# Interface edits in a minibinder against an ABC transporter ATP-binding protein

The starting design was a helical minibinder of 73 residues, modelled with three helices and a loop against an ABC transporter ATP-binding protein from the Terrabacteria group. All structures and effects on binding were computational predictions, not measurements.

Target: MSIELVNVSKAFGETQVLRGLSERFAQGEAVCVMGRSGLGKTTLARIVMGLEKPDAGAVRGAKGKRFAAAFQEDRLVERLSAQGNLRFACGAALDEPRMAEAFAAVGLTPQDVEKPVGELSGGQRRRVALLRALMAPADVVVLDEPFKGLDEAARQAAAAYVRRMQAGRTLLCITHEEGDAALLGARVFRLPEAAEQQEGR

Starting design: MKEKIKRYEKELDEAIQKNDDEKFMKIVREIIRKYDKEDALEILQELFIHPRSQFIDDKHFREVEDEIVKLLE

Here is the predicted structure of the unmutated complex.
């Protein structure tokens, strides 16, 4: 079932962020959301997830869907290991052999995944948060700049893993790097600037 | 149990929508107070508390983190 935005508008104070936006995200589709407005992209994601109410318009097809996400703030439990974070997030859905394979696929060593995540680098933490989102038993995965700050080899490995782990789920990936869409096999959706929706100006 | 989880889910999402992080934490504390450790942990997992916690401020997330660690000890 597709998720559809129908004439969605949103403003914060005097700042118009979305103005009459209509877009469809097909079930099982991978979409990279691009555009100059970081607030616009993040607001779009929150509206899709039902965590932000539009001022006007509607969201169709999102009811009853479970969303997993990795945003700028990783919100990892710092005193738990990477393994502990994934075990907590996934519960009974976690497949331990697949977790070990996942860590290796994104370049985390056994030593990395056994120590508290508070001791990991920012890039290592981002990879843990990415895996947490991918392995959660969700219908839709939303990733915000998931490859930012990774070197090219790590980026390619992470992207290849995301593509493999999408597993027929809908993927929304916020990025400003067009190369990410190619790595993910995703179409590009360019979010218009709200000002560009002004007629004749 | 399922009906309670649906109610908590709705209340958490409403708190996030209103940027009411104190309300979010009140709900988390209620779950932890009302249920034993195993049930509280299961409820928080079913609520996908980690994705939802990405939308509260650092202060309140540190409190969520502390409570999760306590449940696991």
């Amino acid at each position: 079932m597709s998720i559809e935005l129908v004439n969605v508008s949103k403003a914060f104070g005097e700042t118009q962020v979305l103005r009459g936006l209509s877009e469809r995200f097909a079930q099982g589709e991978a979409v990279c959301v691009m555009g100059r407005s970081g607030l616009g992209k993040t607001t779009l994601a929150r509206i899709v997830m039902g965590l932000e109410k539009p001022d006007a318009g509607a969201v169709r097809g999102a009811k009853g869907k479970r969303f997993a996400a990795a945003f700028q703030e990783d919100r990892l439990v710092e005193r738990l290991s990477a393994q502990g974070n994934l075990r907590f997030a996934c519960g009974a859905a976690l497949d331990e052999p697949r977790m070990a394979e996942a860590f290796a696929a994104v370049g985390l060593t056994p030593q990395d995944v056994e120590k508290p995540v508070g001791e990991l680098s920012g890039g290592q933490r981002r990879r843990v948060a990415l895996l947490r989102a991918l392995m959660a038993p969700a219908d839709v995965v939303v990733l915000d700049e998931p490859f930012k700050g990774l070197d090219e080899a790590a980026r390619q490995a992470a992207a290849a893993y995301v593509r493999r782990m999408q597993a027929g789920r809908t993927l929304l990936c916020i990025t400003h790097e067009e190369g990410d869409a190619a790595l993910l096999g995703a179409r590009v959706f360019r979010l218009p600037e709200a000002a560009e929706q002004q007629e004749g100006r | 149990m399922k009906e309670k989880i649906k109610r908590y889910e709705k209340e958490l999402d409403e708190a996030i929508q209103k940027n009411d992080d104190e309300k979010f934490m009140k709900i988390v504390r209620e779950i932890i107070r009302k249920y034993d450790k195993e049930d509280a942990l299961e409820i928080l997992q079913e609520l996908f508390i980690h994705p939802r916690s990405q939308f509260i401020d650092d202060k309140h997330f540190r409190e969520v983190e502390d409570e999760i660690v306590k449940l696991l000890e």

Below, numbered positions belong to the binder, and named residues to the target unless stated otherwise. Binder helix 1 rested on L51, helix 3 on F88, and helix 4 along R75 to L80. The loop between the last two helices reached R46, F71 and R75. Each candidate was made from, and compared with, the best design so far, called the template.

1. The first candidate changed Q to R at position 17, in helix 1 against G50 and L51, and F to W at position 61, in helix 4 against R75 and L76. It ranked better and became the template. Arginine kept glutamine's contacts, while tryptophan lay against R75 and V77, perhaps covering this stretch better with its larger ring.

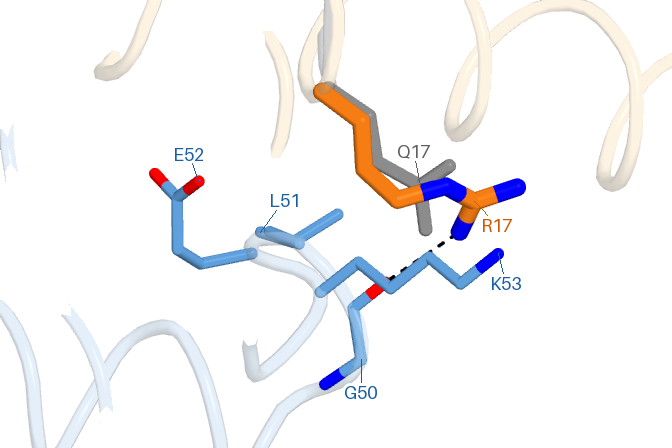
Q to R at position 17 near G50 and L51, with the old side chain gray, the new one orange and target residues blue. In every panel, a dashed line is a polar contact in that particular model; a bond that most other predictions lack is treated as absent in the text.

2. D to S at position 13 altered a contact with L51, and I to V at position 68 altered one with V77 and F88. The candidate ranked far worse. Serine only grazed the target and valine kept F88 alone, suggesting that the shorter side chains left packing incomplete.

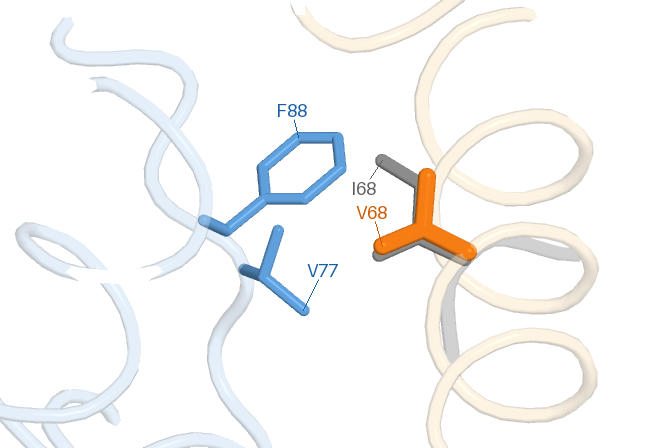
I to V at position 68, beside target V77 and F88.

3. The edits were H to E at position 50, beside R132; Q to M at position 54, hydrogen-bonded to the A69 and F71 backbone; and E to R at position 65, against V77 and E78. Together they underperformed in silico. Salt bridges formed with R132 and E78, but may not have repaid the backbone hydrogen bonds lost at positions 54 and 65.

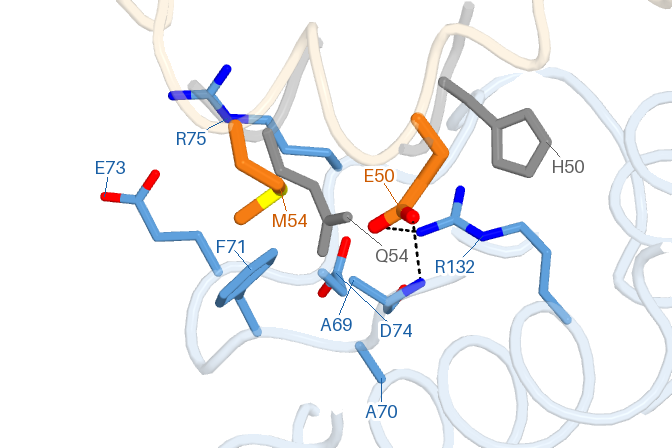
Q to M at position 54 and H to E at position 50, with target A69, F71 and R132.

4. This candidate combined D to F at position 13 (on L51), F to Y at position 48 (on R66, F67, P137 and A138) and I to Y at position 68 (on V77 and F88). It ranked far worse. The binder shifted, with tyrosine 48 hydrogen-bonding to N85 and R132, possibly at the expense of helix 1, which lost L51.

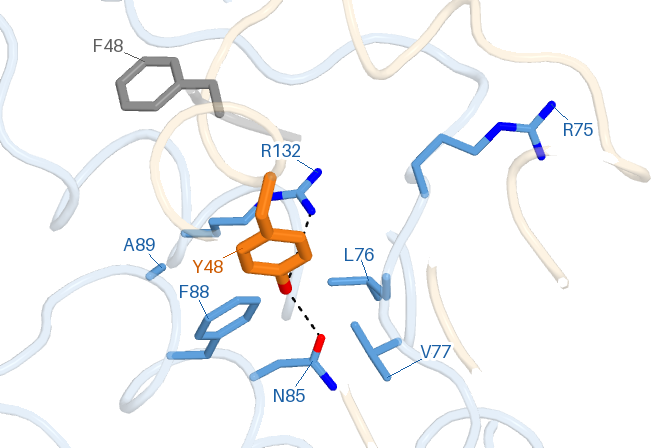
F to Y at position 48 near target N85, F88 and R132, with the old binder overlaid on the new pose.

5. F to M at position 55 replaced a loop ring lying among R46, M49, L51 and F71, while D to P at position 66 replaced a salt-bridge partner of R79. The pair underperformed heavily in silico. Methionine retained only L51 and the binder moved. Proline, lacking a backbone amide hydrogen, may also have distorted helix 4.

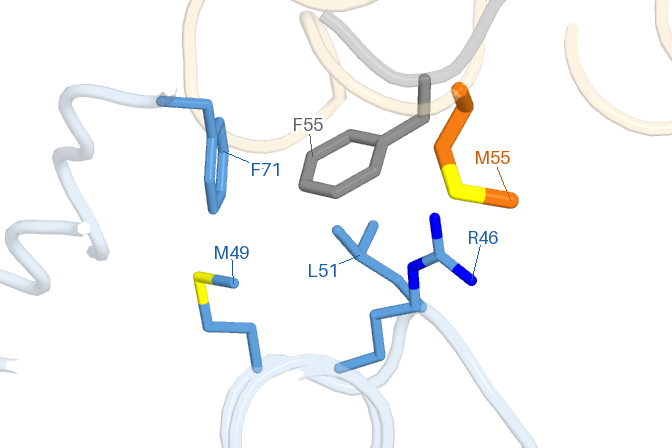
F to M at position 55, among target R46, M49, L51 and F71.

6. I to A at position 49, which lay on F88, accompanied E to S at position 65, which touched V77 and the E78 backbone. The candidate outperformed the template in silico and replaced it. Serine kept V77, and binder H50 and P51 settled onto F67 as binder F48 left it. Less bulk may have let the loop reseat, and removing a negative charge near E78 may have helped.

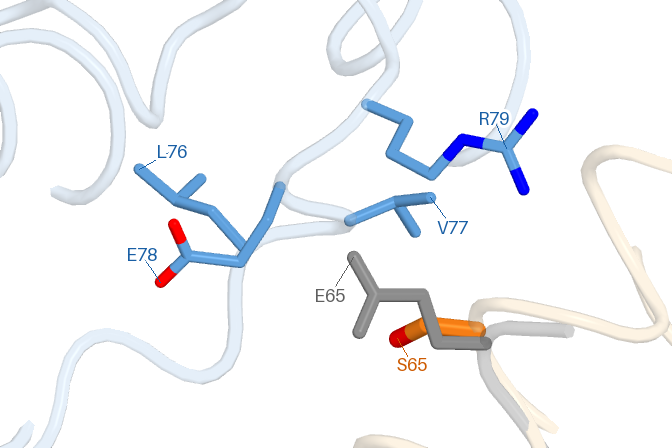
E to S at position 65, beside target V77 and E78.

7. The loop received H to S at position 50 (on L51 and F67), R to A at position 52 (without a stable partner) and F to L at position 55 (on R46 and L51). The ranking was essentially unchanged, and the template stayed. Alanine reached L51 and leucine added F71, plausibly offsetting contacts lost elsewhere in the loop.

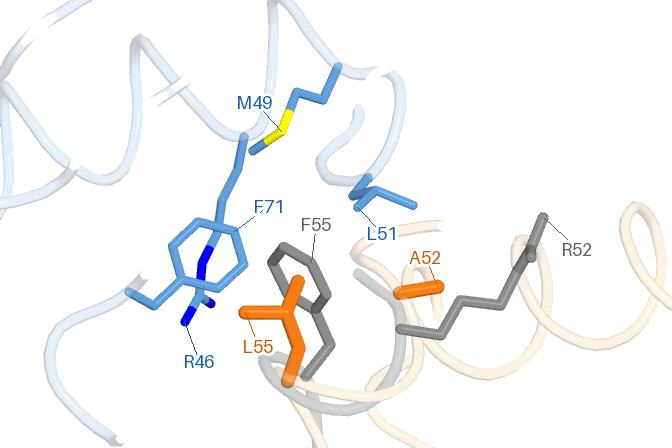
F to L at position 55 and R to A at position 52, with target R46, L51 and F71.

8. Next came L to P at position 44, which brushed F88; D to Q at position 57, which brushed R75; and L to I at position 72, on L80. The result ranked far worse. Isoleucine kept L80, but the binder shifted and position 41 lost F88, consistent with proline disturbing helix 3.

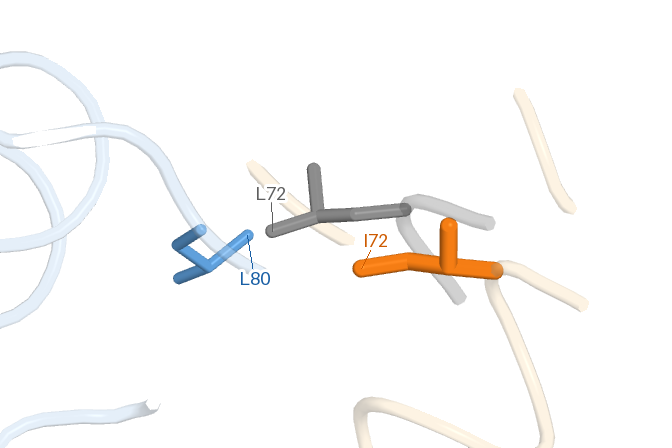
L to I at position 72 beside target L80, with the old binder overlaid on the new pose.

9. R to Q at position 17, bonded to the G50 backbone, joined E to P at position 46, which had no lasting contact, and I to L at position 56, whose backbone bonded to R75. This candidate ranked better and became the template. Leucine kept that bond, while helix 1 loosened, binder Q45 gained a hydrogen bond to A89, and binder Q54 one to R46. The benefit therefore seemed indirect, perhaps through repositioning of helix 3 and the loop.

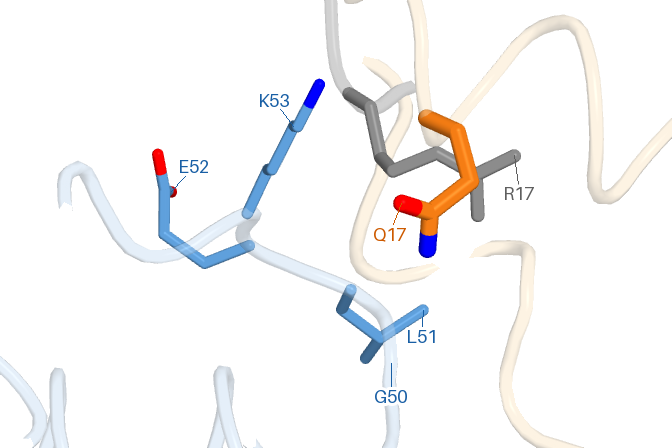
R to Q at position 17, near target G50 and K53.

10. Q to M at position 54, which contacted R46, L51, F71 and E73, was paired with L to V at position 72, on L80. The candidate ranked about level with the template, which was retained. Both new residues preserved the packing, and a hydrogen bond from binder H50 to M49 may have balanced the one lost to E73.

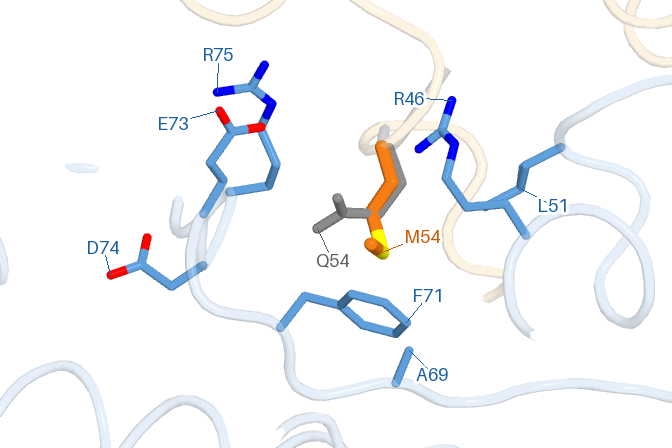
Q to M at position 54, among target R46, L51, F71 and E73.

11. Q to I at position 45 replaced a residue bonded to the F88 and A89 backbone, and F to G at position 55 replaced one now only skimming R46 and L51. A far worse ranking followed. Isoleucine still lay on F88 but could not supply the amide's hydrogen bonds, and glycine may have made the loop too flexible.

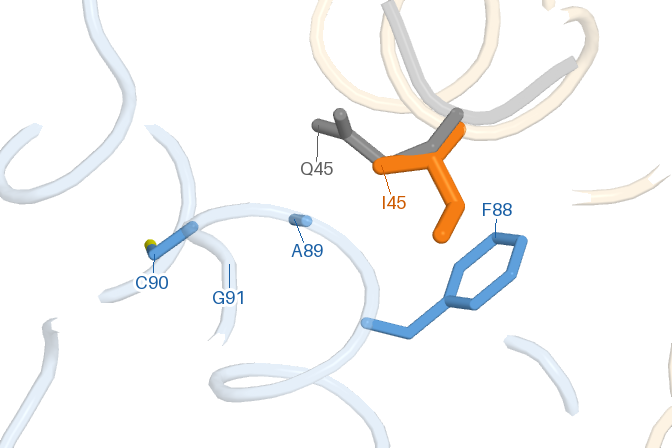
Q to I at position 45, beside target F88 and A89.

12. The edits were L to S at position 44 (grazing F88), Q to R at position 54 (contacting R46, L51, F71 and E73) and L to F at position 72 (on L80). They underperformed by a wide margin in silico. Phenylalanine added F88, but position 54 lost its hydrogen bonds and placed a positive charge near R46, probably causing repulsion.

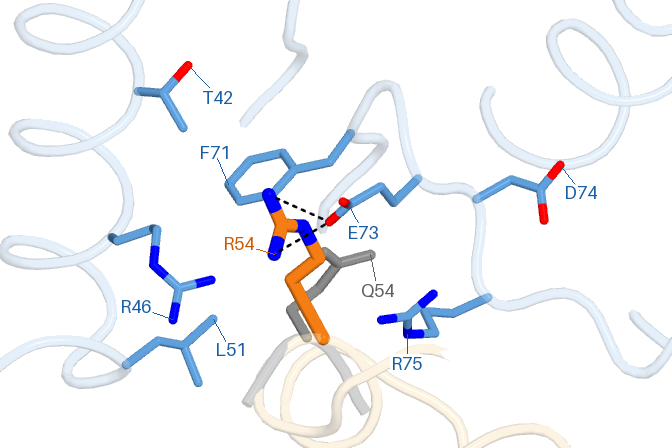
Q to R at position 54, near target R46, F71 and E73.

13. Q to R at position 17, in light contact with G50 and K53, came with L to I at position 41, on F88. This candidate ranked worse. Arginine engaged G50 and L51, whereas isoleucine left F88 and binder Q45 lost A89, suggesting that the helix 3 contacts mattered more than those of helix 1.

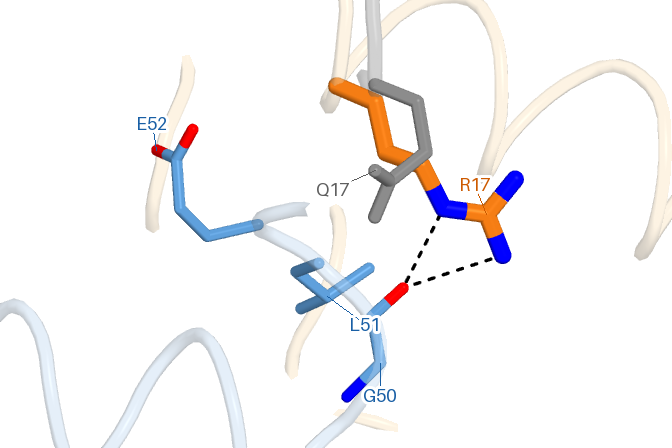
Q to R at position 17 near target G50 and L51, with the old binder overlaid on the new pose.

14. W to D at position 61 replaced a ring covering R75 to V77 and hydrogen-bonded to the R75 and L76 backbone, while I to V at position 68 altered a contact with F88. The pair ranked far worse. Valine kept F88 and aspartate formed a salt bridge with R75, apparently a poor substitute for the ring's broad contact.

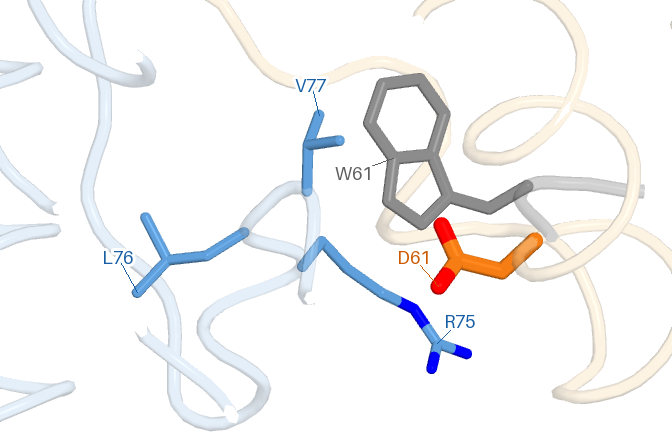
W to D at position 61, against target R75, L76 and V77.

15. Q to W at position 54, among R46, L51, F71 and E73, was combined with S to I at position 65, on V77. In silico, the candidate underperformed greatly. Isoleucine kept V77 and the new tryptophan reached A69 and R132, but binder W61 lost its hydrogen bonds to the target backbone, perhaps displaced by the added bulk.

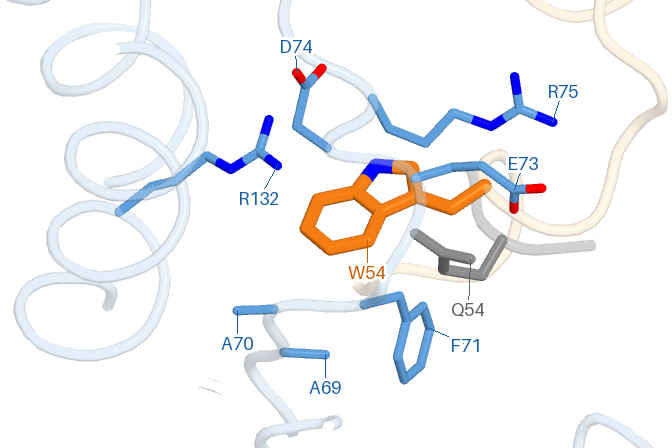
Q to W at position 54, with target A69, F71, R75 and R132.

16. This candidate carried Q to W at position 17 (brushing G50 and K53), L to Y at position 44 (brushing F88) and W to K at position 61 (covering R75 to V77). It ranked far worse. The binder could not be placed reliably, so no contacts explained the result.

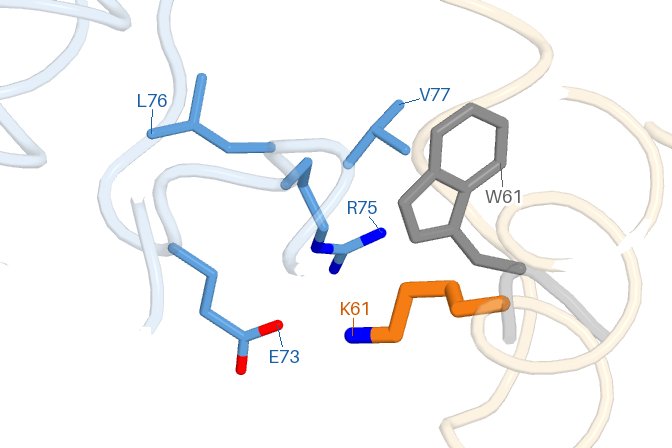
W to K at position 61, with target E73, R75, L76 and V77.

17. Q to R at position 17, near G50 and K53, accompanied W to F at position 61, along R75 to V77, and S to E at position 65, on V77. The combination ranked far worse. Arginine and glutamate bonded to the G50 and E78 backbone respectively, but phenylalanine lacked tryptophan's hydrogen bonds and V77 contact. That loss, a negative charge near E78, or both may have been responsible.

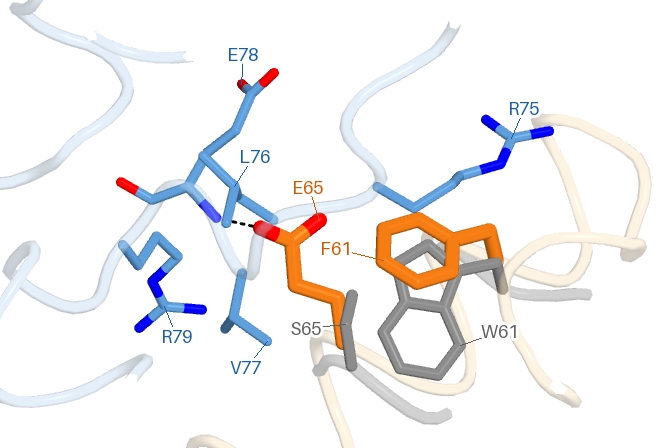
W to F at position 61 and S to E at position 65, along target R75 to R79.

Candidate 9 was the best overall, ranking far better than the starting design with a confidently predicted interface. It carried E to P at position 46, I to A at position 49, I to L at position 56, F to W at position 61 and E to S at position 65.

Final design: MKEKIKRYEKELDEAIQKNDDEKFMKIVREIIRKYDKEDALEILQPLFAHPRSQFLDDKHWREVSDEIVKLLE

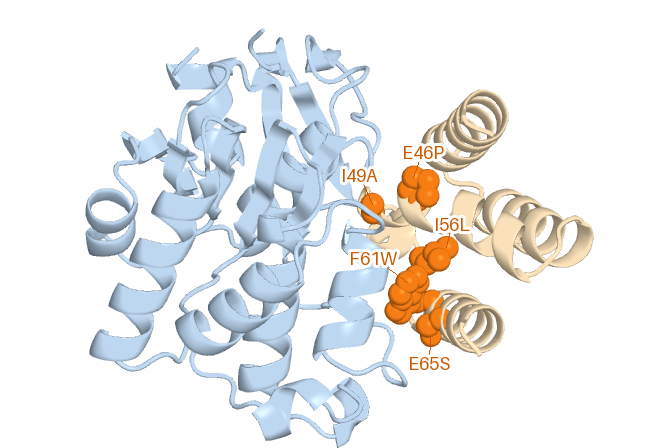
The final complex, with the target pale blue, the binder pale orange and side chains that differ from the start as orange spheres.

Because edits always came in groups, individual preferences remained inferences. The predictions favored tryptophan at position 61, combining packing and hydrogen bonding along R75 to V77, with small residues at positions 49 and 65. Around F88 they favored glutamine at position 45 to bond to the target backbone, supported by hydrophobic binder residues L41, F48 and I68. Binder V69 and L72 covered L80, while binder D58 and the loop backbone held R75. Position 54 suited glutamine, with methionine tolerated in the final template, and helix 1 contacts appeared less important.

The predictions disfavored candidates that removed tryptophan 61, placed arginine or tryptophan at position 54, or shortened position 68 to valine. Proline depended on its site: it appeared in far worse candidates at positions 44 and 66, yet was accommodated at position 46.